Side-chain replacements in a minibinder against a Nocardia recombinase family protein

The target was a recombinase family protein from Nocardia, with the sequence: MRRRPAAIGYLRRDVSGARQQWDEVLIRSLAQRFGYDLAKTVVFGAETDDVLHRLTTVAQRLGVDAVIVPAAAHFEGGIPEQLVQLCDVITVAPEYTYARPLQPPLADGA

The starting binder, 91 residues long, was: MKKILKELDKLLKEAGISKKTRKKVKKKAKKAVKELKKAPLKSKGKEPPIAIKIHNGNWRAYIMRIGEDEWQLRIRDFNDPSKDKQVIVKD

In silico complex, binder last:
Amino acid sequence: MRRRPAAIGYLRRDVSGARQQWDEVLIRSLAQRFGYDLAKTVVFGAETDDVLHRLTTVAQRLGVDAVIVPAAAHFEGGIPEQLVQLCDVITVAPEYTYARPLQPPLADGA
Amino acid sequence: MKKILKELDKLLKEAGISKKTRKKVKKKAKKAVKELKKAPLKSKGKEPPIAIKIHNGNWRAYIMRIGEDEWQLRIRDFNDPSKDKQVIVKD
Repeated sequence: MRRRPAAIGYLRRDVSGARQQWDEVLIRSLAQRFGYDLAKTVVFGAETDDVLHRLTTVAQRLGVDAVIVPAAAHFEGGIPEQLVQLCDVITVAPEYTYARPLQPPLADGA
Repeated sequence: MKKILKELDKLLKEAGISKKTRKKVKKKAKKAVKELKKAPLKSKGKEPPIAIKIHNGNWRAYIMRIGEDEWQLRIRDFNDPSKDKQVIVKD
């Protein structure tokens, strides 16, 4: 049986600016290259309150394996740990994955 | 670097990955280690560690720096999740 990981895209229109349509294309392109089933891209504006909570709620309800964003700048304060506990967070530029833990939340100590 | 690549090769062999593919993955892993050493380490627990994808296709491999001398290697097989594997390497 073949299993497909699910994803949603996320961006802030005020961060993308004139590049918003291009950023949406880049999100779809990455999803295709990485083999994700991209359900939709969530777009918020500067006026949107509680963006992280709203994004996390959508991700939980859809049961996604990843959230794909154009860049970390779309999150205030950087990539949120609480979202990464739920799913992978993938940036397009640079192409990084902030991976959800697979085992108990803490690795053996350093 | 040698220990990281050695453990990666072992992990890939256990997953049945061909020598040709293992060579390609190890080359990408060398590049990823250099990039990850430039990135600031998570010091406050506010930002999760960065993983770099070192293989994509029917299965995926990632490398991640989880501490100054500590690395995590991961393989995910979306067709068979029971084959998902990871190992922590202290270097």

All structures and effects on binding described here were predicted by computation, and none was measured.

The first step made the binder replacements Ala51→Tyr/Arg74→Val. Ala51, in the first strand, lay against target Thr97 and shared a backbone hydrogen bond with it. Arg74, in the third strand, hydrogen-bonded to the backbone of target Arg100 and touched target Leu102. The variant was a poorer predicted binder, so the starting design remained the parent, the best design so far and the basis for the next step. The variant could not be placed on the target with confidence, and the effects of its two replacements could not be separated.

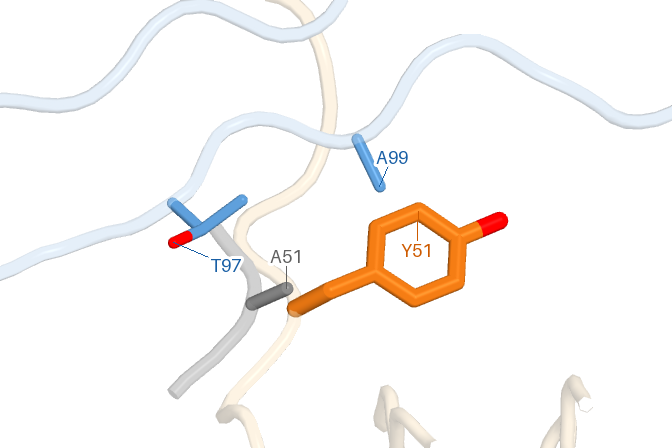
Binder Ala51→Tyr is shown beside target Thr97 and Ala99, with the old side chain in gray, the new one in orange and the target residues in blue. The close-ups each come from a single predicted structure, whose polar contacts are dashed; a bond that most other predictions lack is treated as absent in the text.

The second step tried Lys42→Gly/Ala51→Phe, changing a loop lysine with no steady target contact along with the alanine paired with target Thr97. This design was inferior by the score and was set aside. Again no reliable arrangement of the complex emerged. An aromatic ring may have been too bulky where the two backbones met, although the glycine could also have contributed.

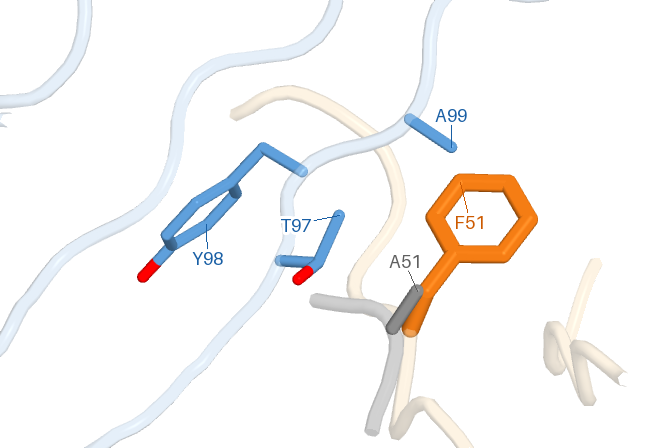
Binder Ala51→Phe is shown with target Thr97, Tyr98 and Ala99.

Glu47→Ala/Pro48→Val altered the loop leading into the binder's first strand. Glu47 only grazed target Ile79, whereas Pro48 rested against target Ile79, Glu81, Val84 and Tyr98. The pair was predicted to be tolerated, without an advantage, and the parent was retained. Ala47 made no steady contact, while Val48 kept all of the proline's partners except Ile79. Elsewhere, binder Asn56 gained a hydrogen bond to the backbone of target Phe34, and binder Arg76 reached target Leu102. A different compact, nonpolar side chain could apparently cover much the same patch as proline.

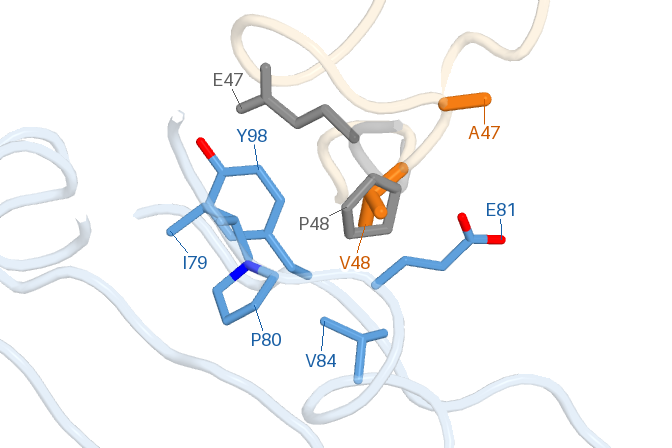
Binder Glu47→Ala/Pro48→Val is shown with target Ile79, Pro80, Glu81, Val84 and Tyr98.

In Ala51→Leu/Ile88→Gln, the alanine against target Thr97 was replaced together with a fourth-strand isoleucine that had no lasting contact with the target. The result was expected to be a weaker binder and was dropped. Its position on the target was uncertain. The glutamine's share was unknown, but the outcome suggested that aliphatic bulk suited binder position 51 no better than a ring.

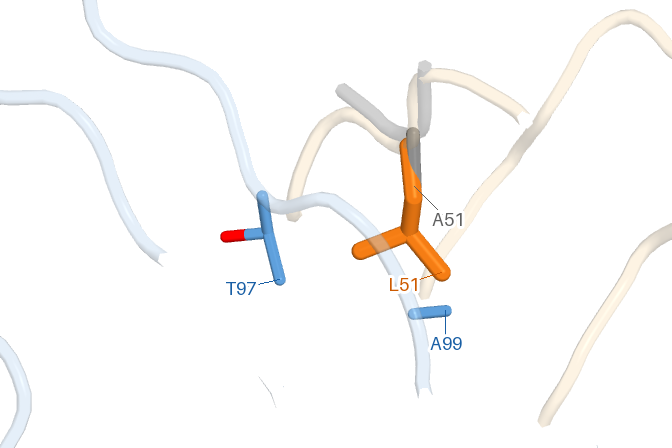
Binder Ala51→Leu is shown with target Thr97 and Ala99.

The single replacement Lys42→Arg returned to the binder loop residue that lacked a steady target partner. The modelled interface was essentially unchanged, and the arginine was not adopted. It found no partner either, consistent with a charge-preserving exchange outside the contact surface.

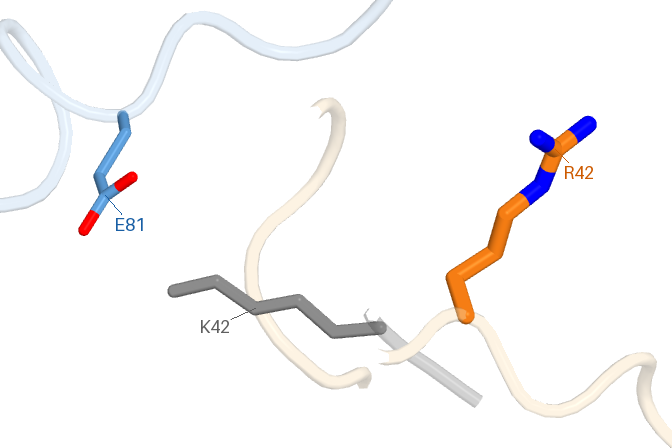
Binder Lys42→Arg is shown with target Glu81.

Asn56→Glu replaced a residue of the binder's first strand that hydrogen-bonded to the backbone of target Arg33 and leaned on target Phe34. The variant was level with the parent by the score and was not carried forward. Glu56 kept neither contact, which implied that the asparagine's interactions had added little. A hydrogen bond visible in a model need not be an important one.

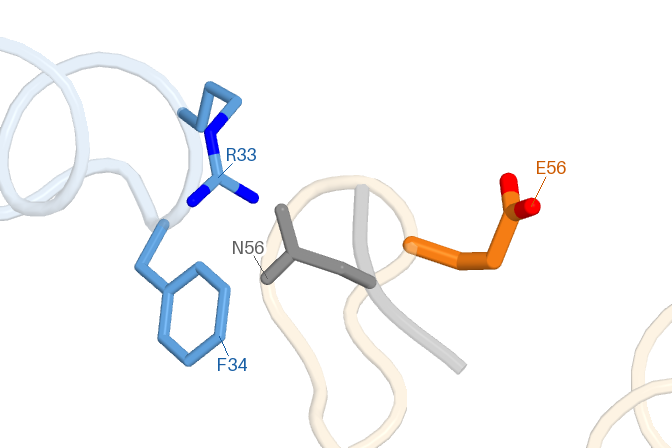
Binder Asn56→Glu is shown with target Arg33 and Phe34.

Next came Lys53→Gly/Lys85→Arg. Binder Lys53, in the first strand, lay against target Phe34, while Lys85, in the fourth, had no stable target contact. This variant was a better predicted binder and became the parent. Gly53 merely brushed target Thr97, and Arg85 remained without a partner, so the new contacts did not explain the gain. Removing a long, charged side chain may have let neighboring residues settle more favorably, but neither replacement was tested alone.

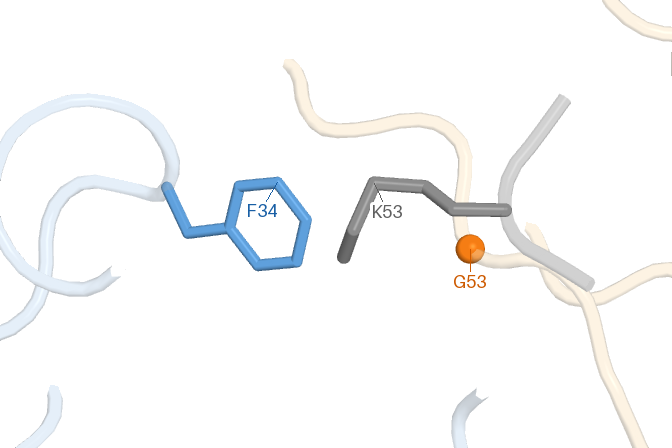
Binder Lys53→Gly is shown with target Phe34.

Tyr62→Asn was made in the binder's second strand. In the new parent, Tyr62 hydrogen-bonded to target Asp88 and packed against Asp88, Thr97 and Ala99. The replacement was predicted to be damaging, and tyrosine was kept. Asn62 made only glancing contact with target Thr97 and Ala99. Binder Arg60 exchanged its packing on target Tyr36 for a salt bridge with target Asp88, and binder Phe78 came against Tyr36. The short amide probably could neither fill the space of the ring nor reach as far as its hydroxyl.

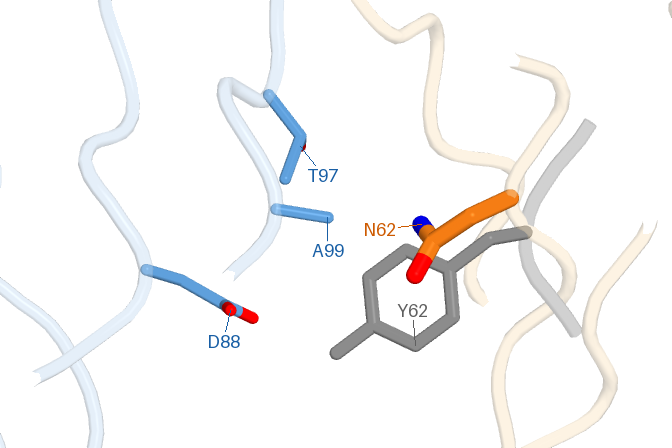
Binder Tyr62→Asn is shown with target Asp88, Thr97 and Ala99.

The following step was Ala51→Val/Asp84→Phe. Binder Ala51 still paired with target Thr97, and Asp84, in a binder loop, lightly touched target Leu102. The design was inferior by the score and was discarded. No dependable model of its complex was obtained. Even valine, which branches close to the backbone, may have been too large at position 51, though the new phenylalanine could also have been responsible.

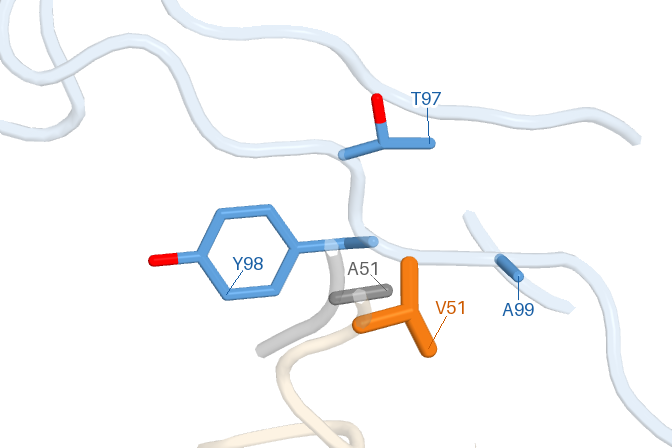
Binder Ala51→Val is shown with target Thr97, Tyr98 and Ala99.

Arg74→Glu reversed the charge of the binder residue that bonded to the backbone of target Arg100 and lay against target Leu102. The modelled interface improved greatly, and this variant became the parent. Glu74 itself only skimmed Leu102, but binder Arg76 took over the hydrogen bond to the Arg100 backbone. Binder Arg60 left target Tyr36 and formed a salt bridge with target Asp88, while binder His55 packed against Tyr36. A plausible reason was electrostatic: binder Arg74 and Arg76 had concentrated positive charge near target Arg100, and an acidic residue would ease that repulsion.

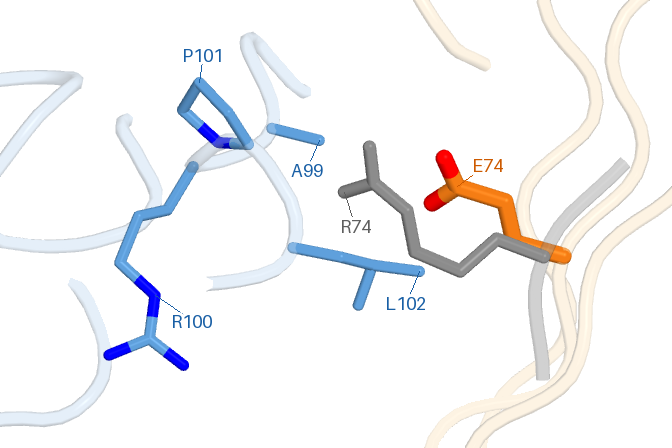
Binder Arg74→Glu is shown with target Ala99, Arg100, Pro101 and Leu102.

Tyr62→Gln then replaced the binder tyrosine that bonded to target Asp88 and covered target Thr97 and Ala99. The variant was expected to be a much weaker binder and was rejected. Gln62 lost the hydrogen bond and scarcely reached Thr97 and Ala99. Binder Phe78 also lost contact with target Tyr36, although binder Asn58 gained contact with target Arg2. As neither amide had substituted for tyrosine, polarity alone seemed insufficient here.

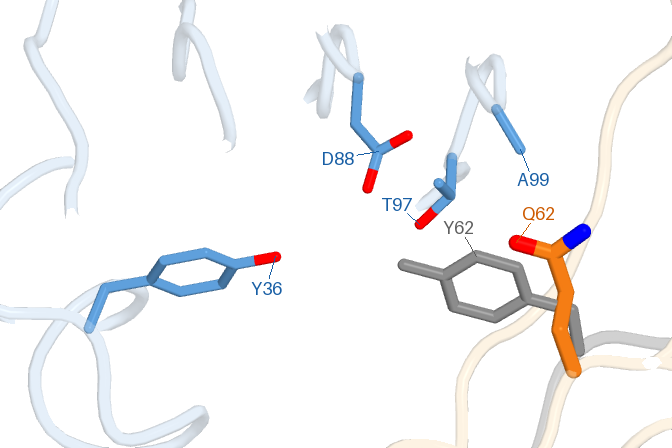
Binder Tyr62→Gln is shown with target Tyr36, Asp88, Thr97 and Ala99.

Glu7→Lys/Ala39→Ile combined a change in the binder's first helix, where Glu7 had no steady target contact, with one in a loop, where Ala39 just reached target Tyr96. The pair was predicted to be advantageous, and both replacements passed into the parent. Lys7 likewise had no steady partner, but Ile39 packed against Tyr96. Better coverage of the aromatic ring by a larger nonpolar side chain was a likely explanation, although an effect of the charge reversal could not be excluded.

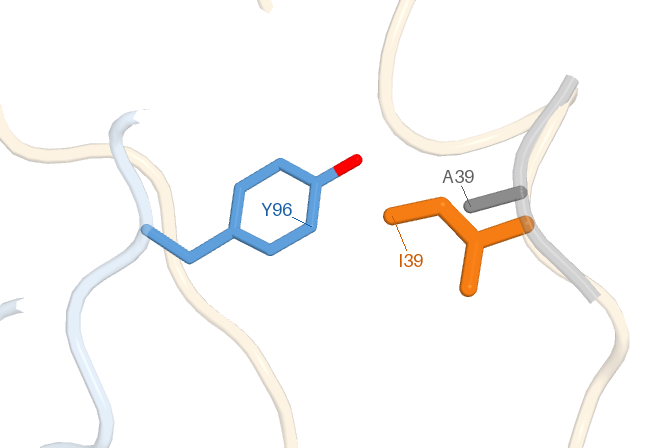
Binder Ala39→Ile is shown with target Tyr96.

The next step made His55→Phe/Glu74→Val. Binder His55, in the first strand, hydrogen-bonded to the backbone of target Phe34 and touched both Phe34 and Tyr36. Binder Glu74 now rested on target Leu102. The modelled interface deteriorated sharply, and the parent stood. Phe55 retained only the packing against Phe34, while Val74 still touched Leu102. Also lost were the hydrogen bond from binder Glu35 to target Tyr96, the salt bridge from binder Arg60 to target Asp88, and the contact of binder Phe78 with target Tyr36. A phenyl ring cannot make histidine's hydrogen bond, and valine lacks glutamate's charge, so either loss may have mattered.

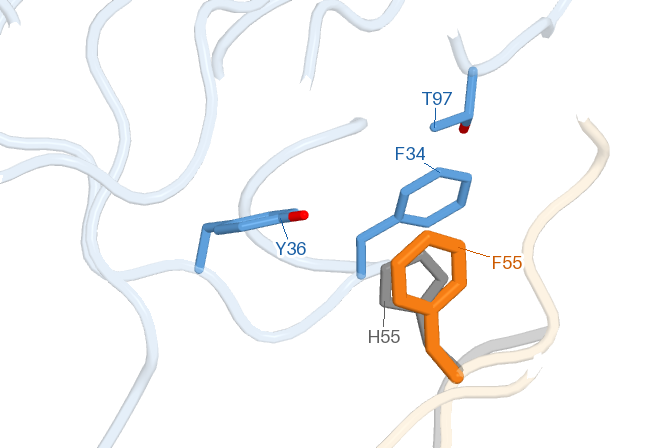
Binder His55→Phe is shown with target Phe34, Tyr36 and Thr97.

Glu74→Gln/Asn79→Asp removed a negative charge from the binder residue against target Leu102 and added one to a loop residue against target Arg2. This design was a poorer predicted binder and was not kept. Both contacts persisted, and Gln74 added a hydrogen bond to the backbone of target Arg100, but the binder shifted on the target. Its Arg60 gave up the salt bridge with target Asp88 for hydrogen bonds to target Tyr36 and the Phe34 backbone. Its Glu35 lost the bond to target Tyr96, and its His55 parted from Tyr36. The result fitted a preference for negative charge at binder position 74, with the caveat that Asp79 had been introduced too.

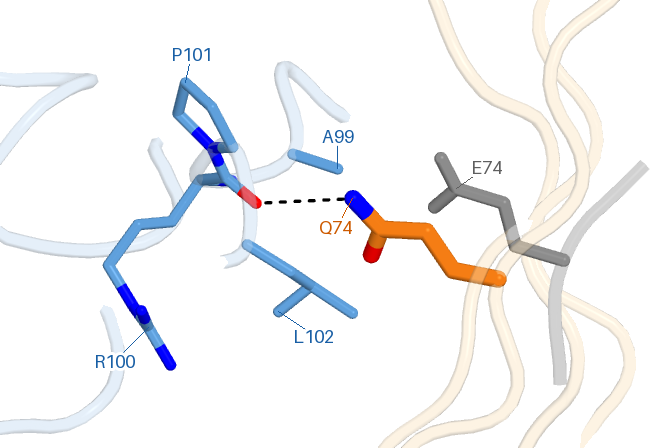
Binder Glu74→Gln is shown with target Ala99, Arg100, Pro101 and Leu102.

His55→Lys/Tyr62→Leu exchanged two binder rings, the histidine at target Phe34 and Tyr36 and the tyrosine at target Asp88, Thr97 and Ala99. The variant was far inferior by the score and was abandoned. Lys55 lay along target Arg33 and Phe34, Leu62 touched only target Thr97, and neither kept its predecessor's hydrogen bond. New contacts from binder Ile52 to target Tyr96 and from binder Arg60 to target Tyr36 did not compensate. The original rings were probably useful because each combined packing with a hydrogen bond, though their separate shares were unresolved.

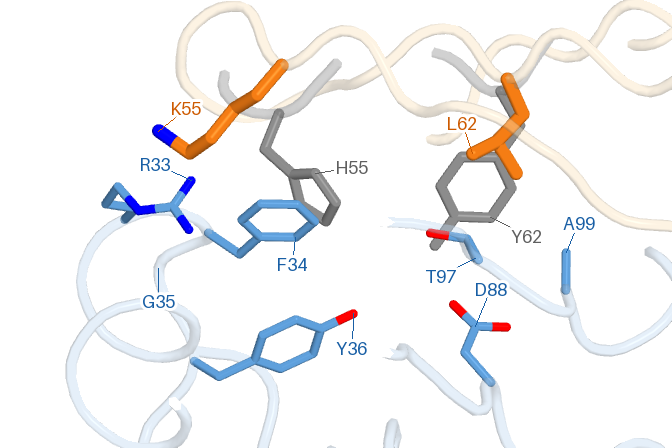
Binder His55→Lys/Tyr62→Leu is shown with target Arg33, Phe34, Tyr36, Asp88, Thr97 and Ala99.

Ile50→Leu/Ala51→Met changed adjacent residues of the binder, the first lying against target Tyr96 and Tyr98 and the second paired with target Thr97. The combination was predicted to be severely damaging and was not adopted. Leu50 kept both tyrosine contacts. Met51 preserved the backbone hydrogen bond but packed against target Ala99 instead of Thr97. Binder Pro48 lost target Tyr98, and binder Glu35 and His55 lost their hydrogen bonds to the target. Accommodating the longer side chain may have disturbed the surrounding fit, in keeping with the other enlargements at position 51, although each of them had come with a second replacement.

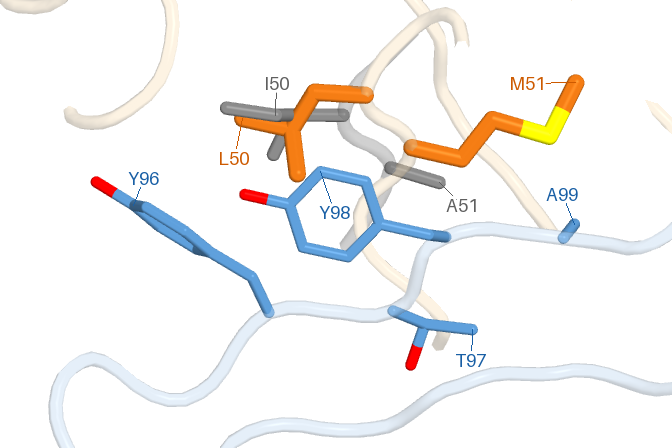
Binder Ile50→Leu/Ala51→Met is shown with target Tyr96, Thr97, Tyr98 and Ala99.

Arg60→Glu/Asn79→Asp replaced the binder's second-strand arginine, salt-bridged to target Asp88, and its loop asparagine beside target Arg2. The design was expected to be a far weaker binder, and the parent was retained. Asp79 formed a salt bridge with Arg2 and a hydrogen bond to the backbone of target Arg3. Glu60 bonded to target Tyr36 but brought its negative charge close to Asp88, while binder Glu35 and His55 again lost their hydrogen bonds. Turning an attraction into a repulsion probably outweighed the new bonds, although Asp79, never tested alone, may have shared in the cost.

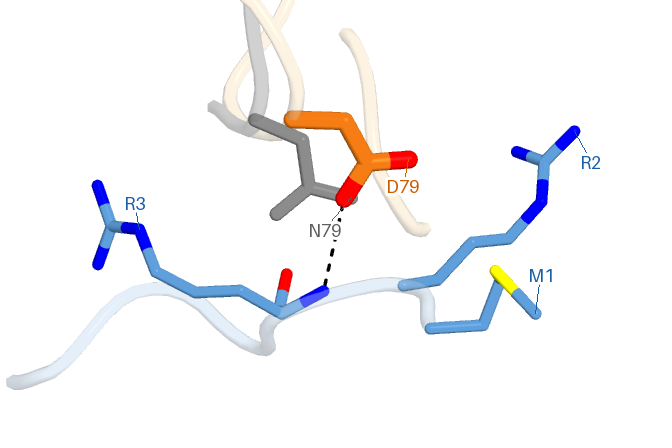
Binder Asn79→Asp is shown with target Met1, Arg2 and Arg3.

The best design overall carried Glu7→Lys/Ala39→Ile/Lys53→Gly/Arg74→Glu/Lys85→Arg. It was a far better predicted binder than the starting design, and its interface was modelled with confidence.

Its sequence was: MKKILKKLDKLLKEAGISKKTRKKVKKKAKKAVKELKKIPLKSKGKEPPIAIGIHNGNWRAYIMRIGEDEWQLEIRDFNDPSKDRQVIVKD

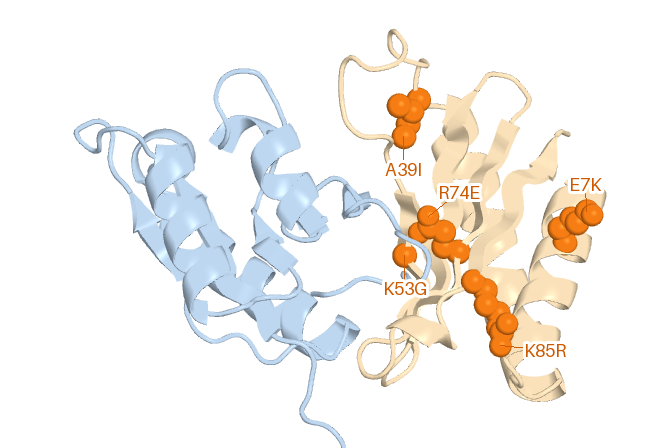
The whole final complex is shown with the target in pale blue, the binder in pale orange and the side chains that differ from the start as orange spheres.

For this target, the predictions favored a binder strand paired with the backbone of target Thr97, with a side chain as small as alanine at binder position 51. Beside it, nonpolar residues at binder positions 39, 48 and 50 covered target Tyr96, Tyr98 and Val84, and binder Glu35 hydrogen-bonded to Tyr96. Rings able to hydrogen-bond were preferred at two sites, binder Tyr62 against target Asp88, Thr97 and Ala99 and, on less direct evidence, binder His55 against target Phe34 and Tyr36. Binder Phe78 added packing against target Pro5, Tyr36 and Asp65. The favored charges were positive at binder position 60, opposite target Asp88, and negative at position 74, near target Arg100 and Leu102, with binder Arg76 bonding to the Arg100 backbone. Glycine at binder position 53 was favored in combination with Arg85, while the replacements tried alone at 42 and 56 mattered little. The predictions disfavored designs that enlarged the binder's Ala51, gave up Tyr62 or His55, removed the negative charge at 74 or placed one at 60, even when new contacts appeared elsewhere.